The target was 30S ribosomal protein S30 from Flavihumibacter: MTIEIHTPHEGLNEEMVQDIKQAMIRLSHQYKSISRIEFILREEQLVNARENKVCEIKVTIFGENLFTHSRTQNYVNSINEAVQHIGQQVALLASRENELPDKVTTTVKV

The starting design was a 68-residue minibinder: DNFLERQYKELKKEAEKVEDEEDKETAKDFQETTEKALKRAENGSEADIKLAAILLAEFAIILTAKLA

A model of the two together, with the target as the first chain:
Amino acid sequence: MTIEIHTPHEGLNEEMVQDIKQAMIRLSHQYKSISRIEFILREEQLVNARENKVCEIKVTIFGENLFTHSRTQNYVNSINEAVQHIGQQVALLASRENELPDKVTTTVKV
Amino acid sequence: DNFLERQYKELKKEAEKVEDEEDKETAKDFQETTEKALKRAENGSEADIKLAAILLAEFAIILTAKLA
């Protein structure tokens, strides 16, 4: 699993960033259905301050690419809204995959 | 601050639904990392708060995929 975090450079604690990456790498070995998670945090200059903190999330799961974004007045709220949206997409997709038998293609009895 | 801790408590409850022992140990390691991040976020740094929010979001995504 590949995990990418893109955020403005404002006093990031590099030790915490490394701890997060290591924890996610360990987790990814057990949850191989997710191959990539990408977070993009940015501030848009052309919108008002109530909507200029953007969080974009990209998740590659079961070979599909999921995307969402949220914009609010602060990054924490934008992250939370975006994760709720992507979580609903992940749950729906995961439920579909659990219902698809591996043998739907060629292993059906003739 | 209070919002992030509520999210974490909900995620801990979801993590308890994991049945596989290897998955439980990995979730425990992740919970310890998350608690460290939340403790730093209590100091009010915007960077620390952003990292804690990101970590919780990643935790939620992975748990959702595992339990679904």

The site was a largely nonpolar surface, formed by target helices bearing Met16, Ile20, Met24, Leu27, Ile79 and Val83 and by strands bearing Ile5, Ile37, Phe39 and Leu41. The binder met it mainly with its second and third helices. All structures and binding outcomes here were computed from models of the complex, and none was measured. Each step altered the reference, meaning the best design so far.

## Step 1: Position 58

The first replacement was glutamate 58 to alanine, in helix 3, where the glutamate lay against target Met24 and Phe39. According to the prediction, it made the binder better at holding the target. Ala58 touched only Phe39, so the gain probably came from no longer burying a charge among nonpolar side chains. This variant became the reference.

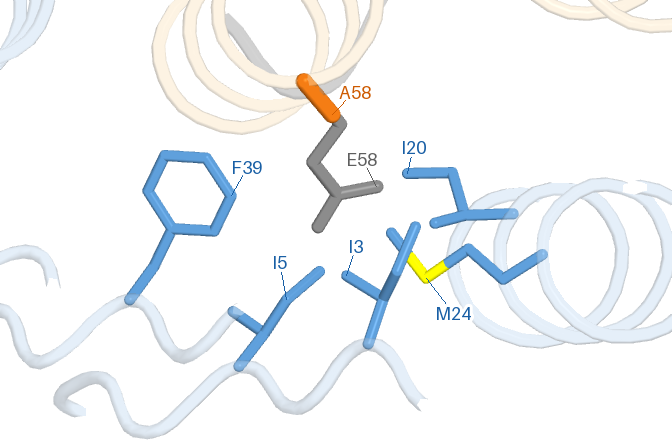
Glutamate 58 (gray) to alanine (orange), with target residues including Met24 and Phe39 in blue. Only one of the repeated predictions is pictured each time, with dashes for its possible hydrogen bonds; a bond that most other predictions lack is treated as absent in the text.

## Step 2: Position 62

Isoleucine 62 to methionine was tried where helix 3 touched target Met1 and Ile37. Modeled binding held steady, and the reference stood. The flexible methionine also reached target Leu27, Ser28, Tyr31 and Ile34, but wider contact brought no clear advantage.

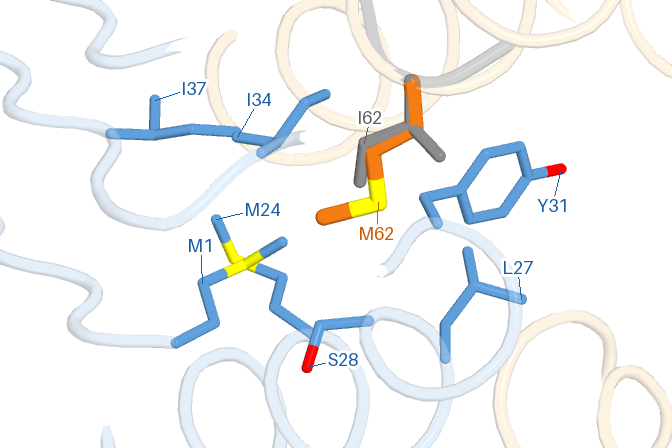
Isoleucine 62 to methionine, among target Met1, Leu27, Tyr31 and Ile37.

## Step 3: Position 61

Isoleucine 61 to leucine altered a side chain nestled among target Ile37, Val59, Val83 and Ile86. Our calculations indicated that it was neutral toward complex formation, so it was not kept. Leucine retained only Val83 and Ile86, while binder Thr64 gained target Val90. A similar nonpolar volume apparently sufficed.

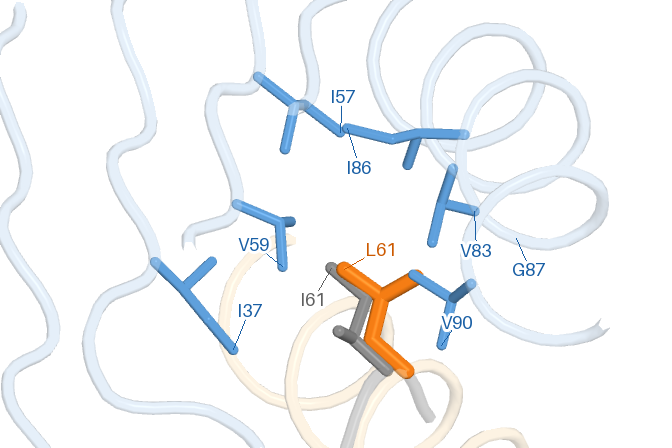
Isoleucine 61 to leucine, with target Ile37, Val59, Val83 and Ile86.

## Step 4: Positions 30 and 68

Phenylalanine 30 to valine was paired with alanine 68 to serine. Phe30, in helix 2, touched target Ala23 and Leu27; the terminal Ala68 touched target Ala91 and Ala94 and made a backbone hydrogen bond to Asn98. The pair was predicted to improve the binder's hold, and both entered the reference.

Ser68 lost the hydrogen bond, but binder Val30, Leu55 and Ala58 all gained contact with target Met24. Removing the bulky ring may have let the helices settle closer, although neither replacement was tested alone.

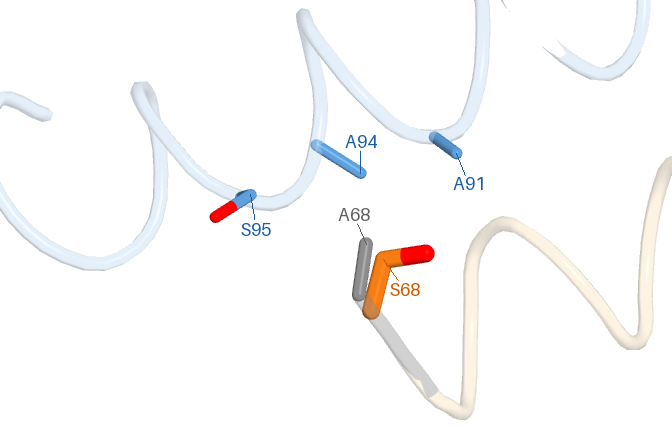
Alanine 68 to serine, beside target Ala91, Ala94 and Ser95.

## Step 5: Positions 22 and 54

Glutamate 22 to tyrosine was tried with isoleucine 54 to tyrosine. Glu22 hydrogen-bonded to target Gln30, and Ile54 rested on target Ile5 and Phe39. Modeled binding dropped sharply, and the pair was discarded. The variant could not be placed reliably on the target. A large, polar-tipped ring at 54 may not have fitted against the strands, though losing Glu22 could also have mattered.

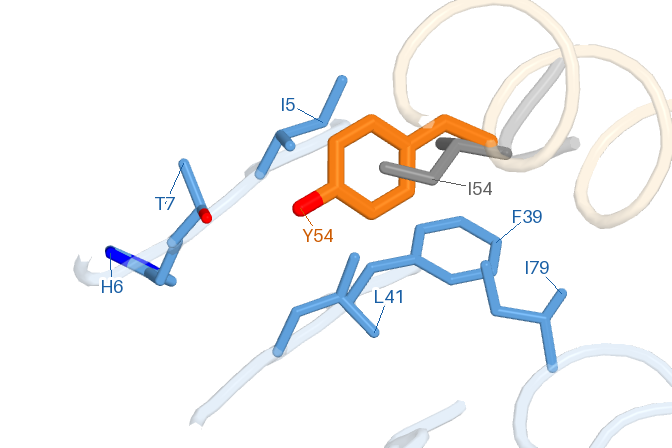
Isoleucine 54 to tyrosine, with target Ile5, Phe39 and Leu41.

## Step 6: Positions 54 and 66

Isoleucine 54 to leucine accompanied lysine 66 to methionine. The isoleucine touched target Ile5 and Phe39, and the lysine target Tyr31. Our calculations indicated that the pair disfavored complex formation, so the reference stood. Leu54 added target Ile79 and Met66 added target Leu27, while binder Lys36 left target Met16. These contacts did not readily explain the decline.

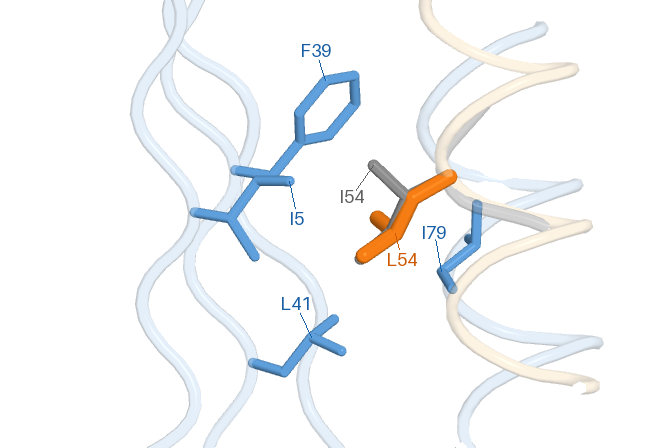
Isoleucine 54 to leucine, with target Ile5, Phe39 and Ile79.

## Step 7: Position 64

Threonine 64 to isoleucine changed a residue late in helix 3 that met target Val90 and Ala91. According to the prediction, the binder held the target less well, and threonine stayed. Ile64 added target Gly87, but binder Ile61 lost target Val83, suggesting that the extra bulk nudged the helix out of place.

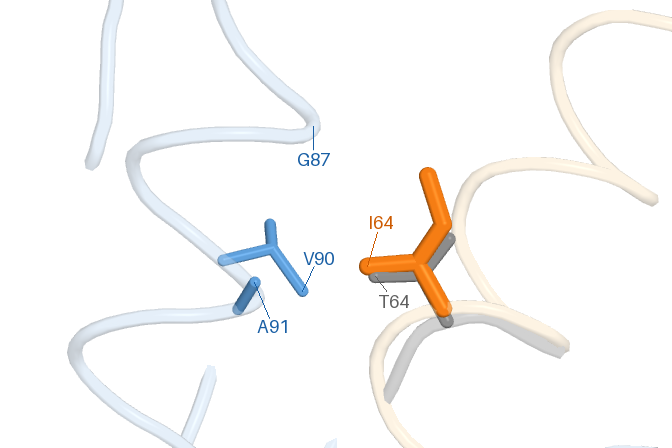
Threonine 64 to isoleucine, beside target Gly87, Val90 and Ala91.

## Step 8: Positions 3 and 53

Phenylalanine 3 to isoleucine was tried with alanine 53 to leucine. Phe3, in helix 1, lay on target Val76 and Asn80, and Ala53 on target Val76 and Ile79. Binding fell in the model, and neither was kept. Ile3 only grazed Asn80, Leu53 gained no partners, and binder Ile61 again lost target Val83. Either the missing ring or crowding at 53 could have been responsible.

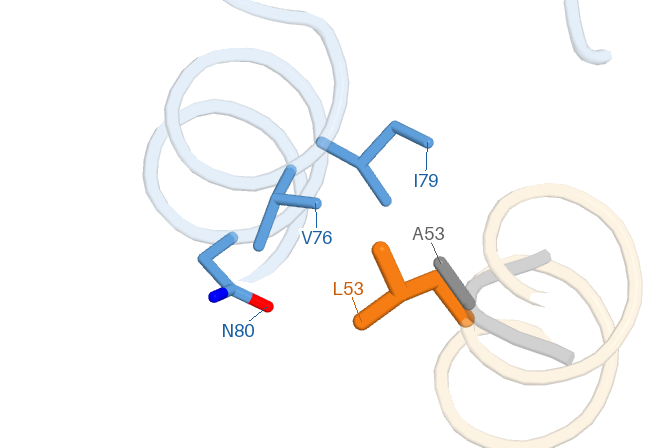
Alanine 53 to leucine, beside target Val76, Ile79 and Asn80.

## Step 9: Positions 3 and 62

Phenylalanine 3 to serine came with isoleucine 62 to lysine. Phe3 touched target Val76 and Asn80, while Ile62 now contacted target Met1, Met24, Leu27, Ser28 and Ile37. Our calculations indicated that the pair strongly disfavored complex formation, and it was dropped. No dependable bound arrangement emerged. Burying lysine's charge in a mostly nonpolar patch was a likely cause, though the serine may have contributed.

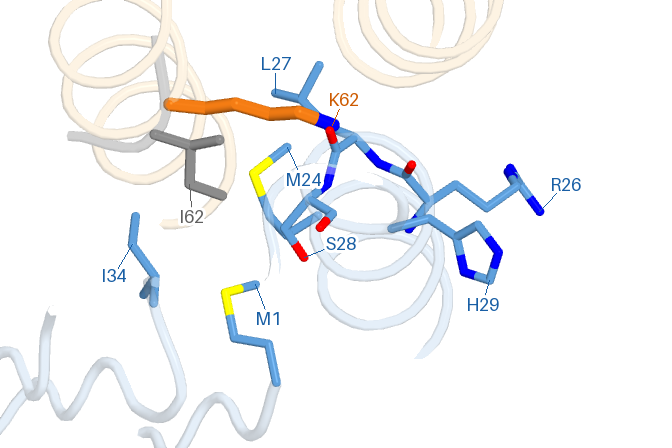
Isoleucine 62 to lysine, laid onto the earlier design's pose near target Met24, Leu27 and Ile34.

## Step 10: Position 55

Leucine 55 to phenylalanine enlarged a side chain touching target Ile20 and Met24. The predicted hold was no better or worse, and leucine stayed. Of those partners the ring kept only Ile20, so its extra size seemed tolerated but unused.

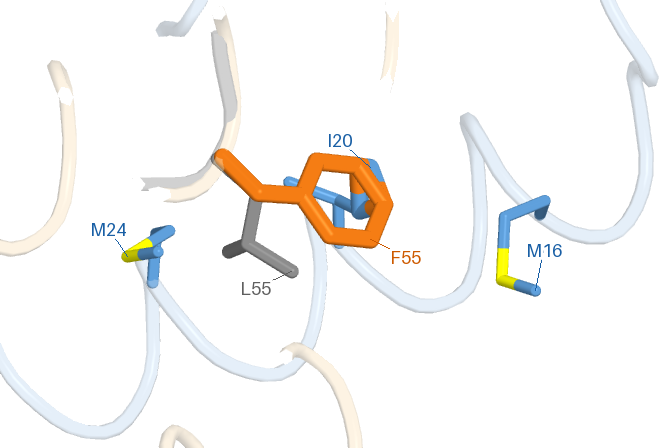
Leucine 55 to phenylalanine, with target Met16, Ile20 and Met24.

## Step 11: Position 61

Isoleucine 61 to asparagine was tried in the cluster of target Ile37, Val59, Val83 and Ile86. Modeled binding fell steeply, leaving the reference unchanged. The variant's position on the target was uncertain. Since leucine had been tolerated, polarity was the probable problem: an amide buried here would give up water without finding hydrogen-bonding side chains.

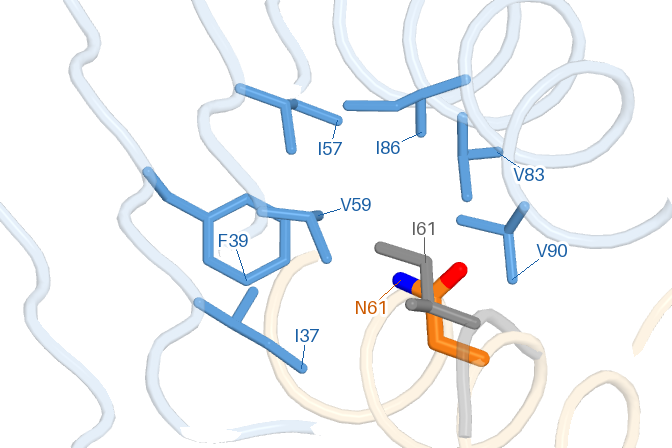
Isoleucine 61 to asparagine, laid onto the earlier design's pose among target Ile37, Val59, Val83 and Ile86.

## Step 12: Position 43

Asparagine 43 to glycine affected a helix 2 residue with no lasting target contact. Our calculations indicated no clear effect on complex formation, and it was not kept. Glycine also stayed off the interface, which probably explained the result.

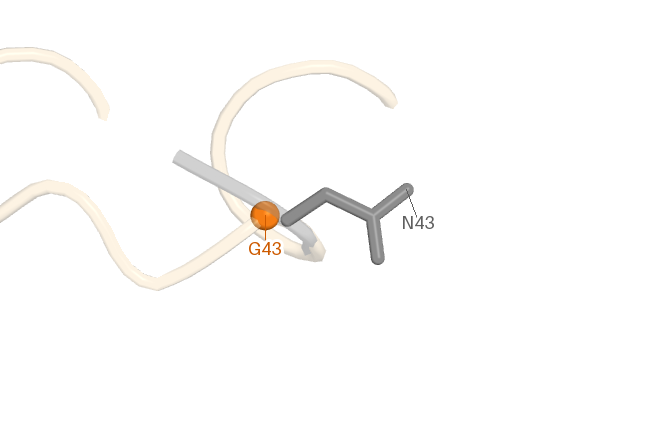
Asparagine 43 to glycine, with no target residue near enough to draw.

## Step 13: Positions 30 and 59

Valine 30 to tyrosine was combined with phenylalanine 59 to leucine. Both old residues touched target Met24 and Leu27, and the valine also Ala23. According to the prediction, the binder held about as well as before, so the reference stood. Tyr30 kept only Leu27, and Leu59 merely brushed its partners. Adding one ring may have offset removing the other.

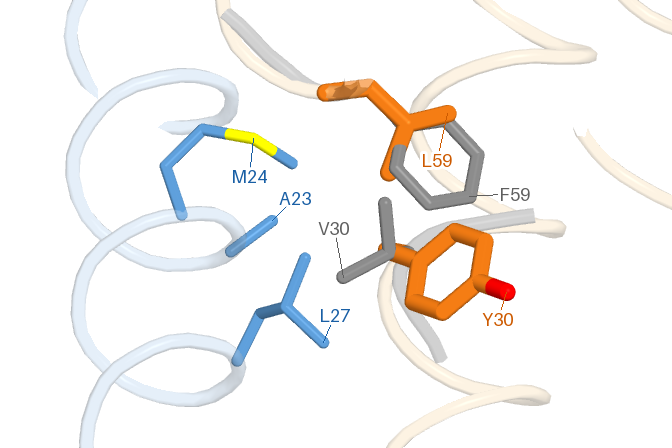
Valine 30 to tyrosine and phenylalanine 59 to leucine, with target Ala23, Met24 and Leu27.

## Step 14: Positions 58 and 62

Alanine 58 to glycine was tried with isoleucine 62 to alanine. Ala58 met target Met24 and Phe39, and Ile62 the patch around target Leu27 and Ile37. Modeled binding stayed level, and neither was carried forward. Gly58 made only faint contact and Ala62 kept just Leu27, but binder Asp23 formed hydrogen bonds to target Gln30 and Tyr31, perhaps compensating.

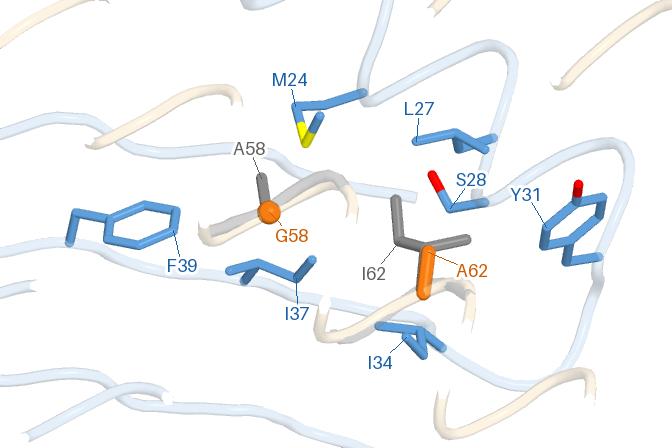
Alanine 58 to glycine and isoleucine 62 to alanine, with target Met24, Leu27, Ile37 and Phe39.

## Step 15: Positions 1 and 50

Aspartate 1 to serine accompanied lysine 50 to glutamine. Asp1 had no stable target contact; Lys50 lay against target Leu41 and Tyr75, with a hydrogen bond to Thr7 and a salt bridge to Glu10. Our calculations indicated that the pair favored complex formation, and it joined the reference.

Gln50 kept the packing and exchanged both polar links for a hydrogen bond to target His9, while Ser1 remained free. A neutral amide may have been easier to bury partly than a charge, although its effect was not isolated.

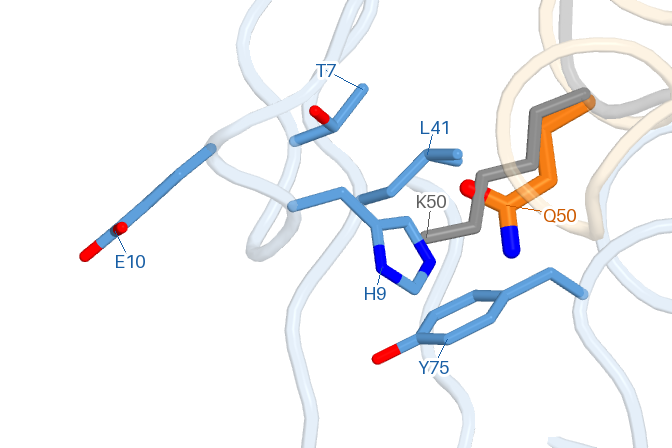
Lysine 50 to glutamine, among target Thr7, His9, Glu10, Leu41 and Tyr75.

## Step 16: Positions 37 and 67

Alanine 37 to methionine was paired with leucine 67 to tyrosine. Ala37 faced target Met16, and Leu67 had no regular target partner. The pair was predicted to loosen the binder's hold and was set aside. Met37 added target Asp19 and Tyr67 skimmed target Tyr31, but binder Val30 lost target Met24 and binder Leu51 traded target Leu12 for Ile5. The added bulk may have disturbed neighboring packing.

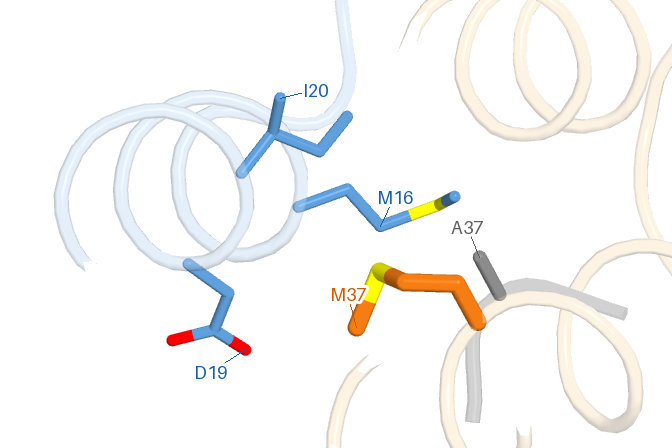
Alanine 37 to methionine, beside target Met16, Asp19 and Ile20.

## Step 17: Positions 3 and 17

Phenylalanine 3 to isoleucine was tried with lysine 17 to valine, both in helix 1. Only Phe3 touched the target, at Asn80. Modeled binding held steady, and the reference remained. Neither new residue made persistent target contact. The ring thus appeared dispensable, pointing tentatively to Leu53 as the difficulty in step 8.

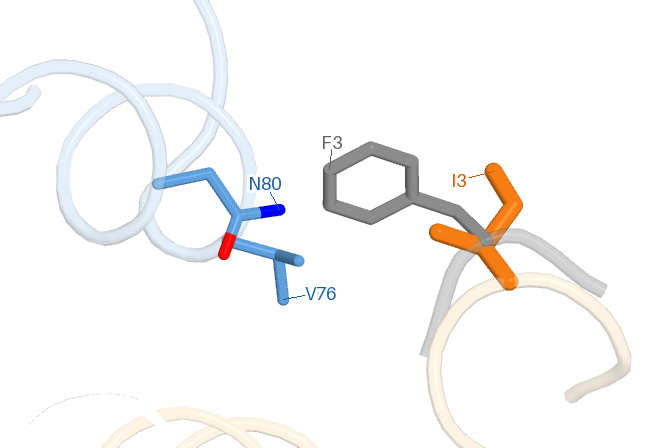
Phenylalanine 3 to isoleucine, near target Val76 and Asn80.

## Step 18: Positions 57 and 67

Alanine 57 to phenylalanine came with leucine 67 to serine. Ala57 sat against target Phe39 and Val83, whereas Leu67 lay outside the interface. Our calculations indicated that complex formation was heavily disfavored, and both were discarded. The model gave no trustworthy placement. A ring at 57 probably lacked room, though an effect of Ser67 on the helix could not be excluded.

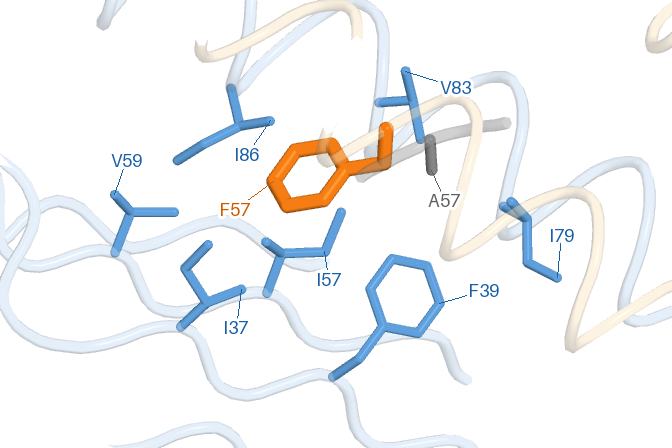
Alanine 57 to phenylalanine, among target Phe39, Ile79 and Val83.

## Step 19: Positions 54 and 55

Isoleucine 54 to methionine was combined with leucine 55 to alanine. Ile54 touched target Ile5 and Phe39, and Leu55 target Ile20 and Met24. According to the prediction, the binder held the target better, and this variant became the reference.

Met54 kept both partners and extended to target Leu41 and Ile79. Ala55 retained Ile20, while binder Phe59 picked up target Met24 and binder Ala47 reached target Gly11 and Leu12. An unbranched chain with a smaller neighbor may have seated helix 3 more snugly, but the two effects were not separated.

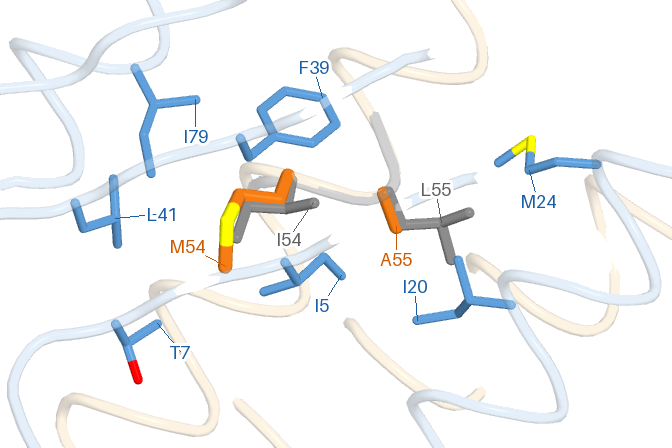
Isoleucine 54 to methionine and leucine 55 to alanine, with target Ile5, Ile20, Phe39, Leu41 and Ile79.

## The resulting design

The best design overall came from step 19: SNFLERQYKELKKEAEKVEDEEDKETAKDVQETTEKALKRAENGSEADIQLAAMALAAFAIILTAKLS

It carried Ser1, Val30, Gln50, Met54, Ala55, Ala58 and Ser68. It was predicted to bind far better than the starting design, and its interface was modeled with confidence.

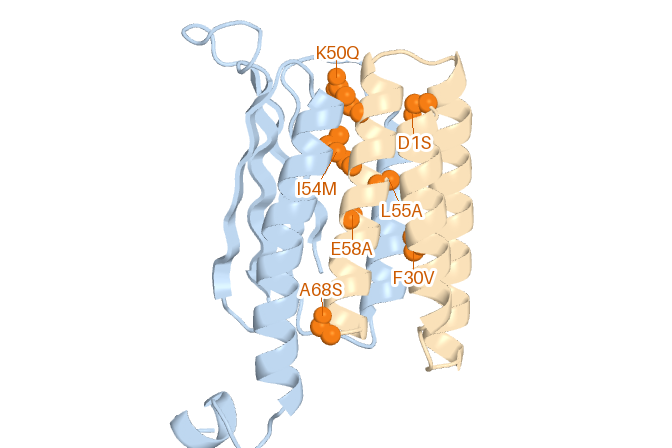
The final complex, with the target pale blue, the binder pale orange and side chains that differ from the start as orange spheres.

The predictions favored a nonpolar face on binder helix 3, with side chains sized to the available space. Position 61 called for an aliphatic residue, either isoleucine or leucine. Methionine at 54, paired with alanine at 55, spanned the target's strands, while alanine suited the close approaches at 53, 57 and 58. Position 62 accepted several nonpolar sizes, and threonine was preferred to isoleucine at 64. Glutamine at 50 and valine at 30, on helix 2, each belonged to a favored pair.

The clearest features to avoid were a charge at binder position 58 and a polar amide at 61. Paired replacements also argued, less directly, against lysine at 62, tyrosine or leucine at 54, and bulk at 37, 53 or 57. Extra contacts alone did not ensure better predicted binding, which appeared to depend more on close fit and on keeping polar groups out of the nonpolar center of the site.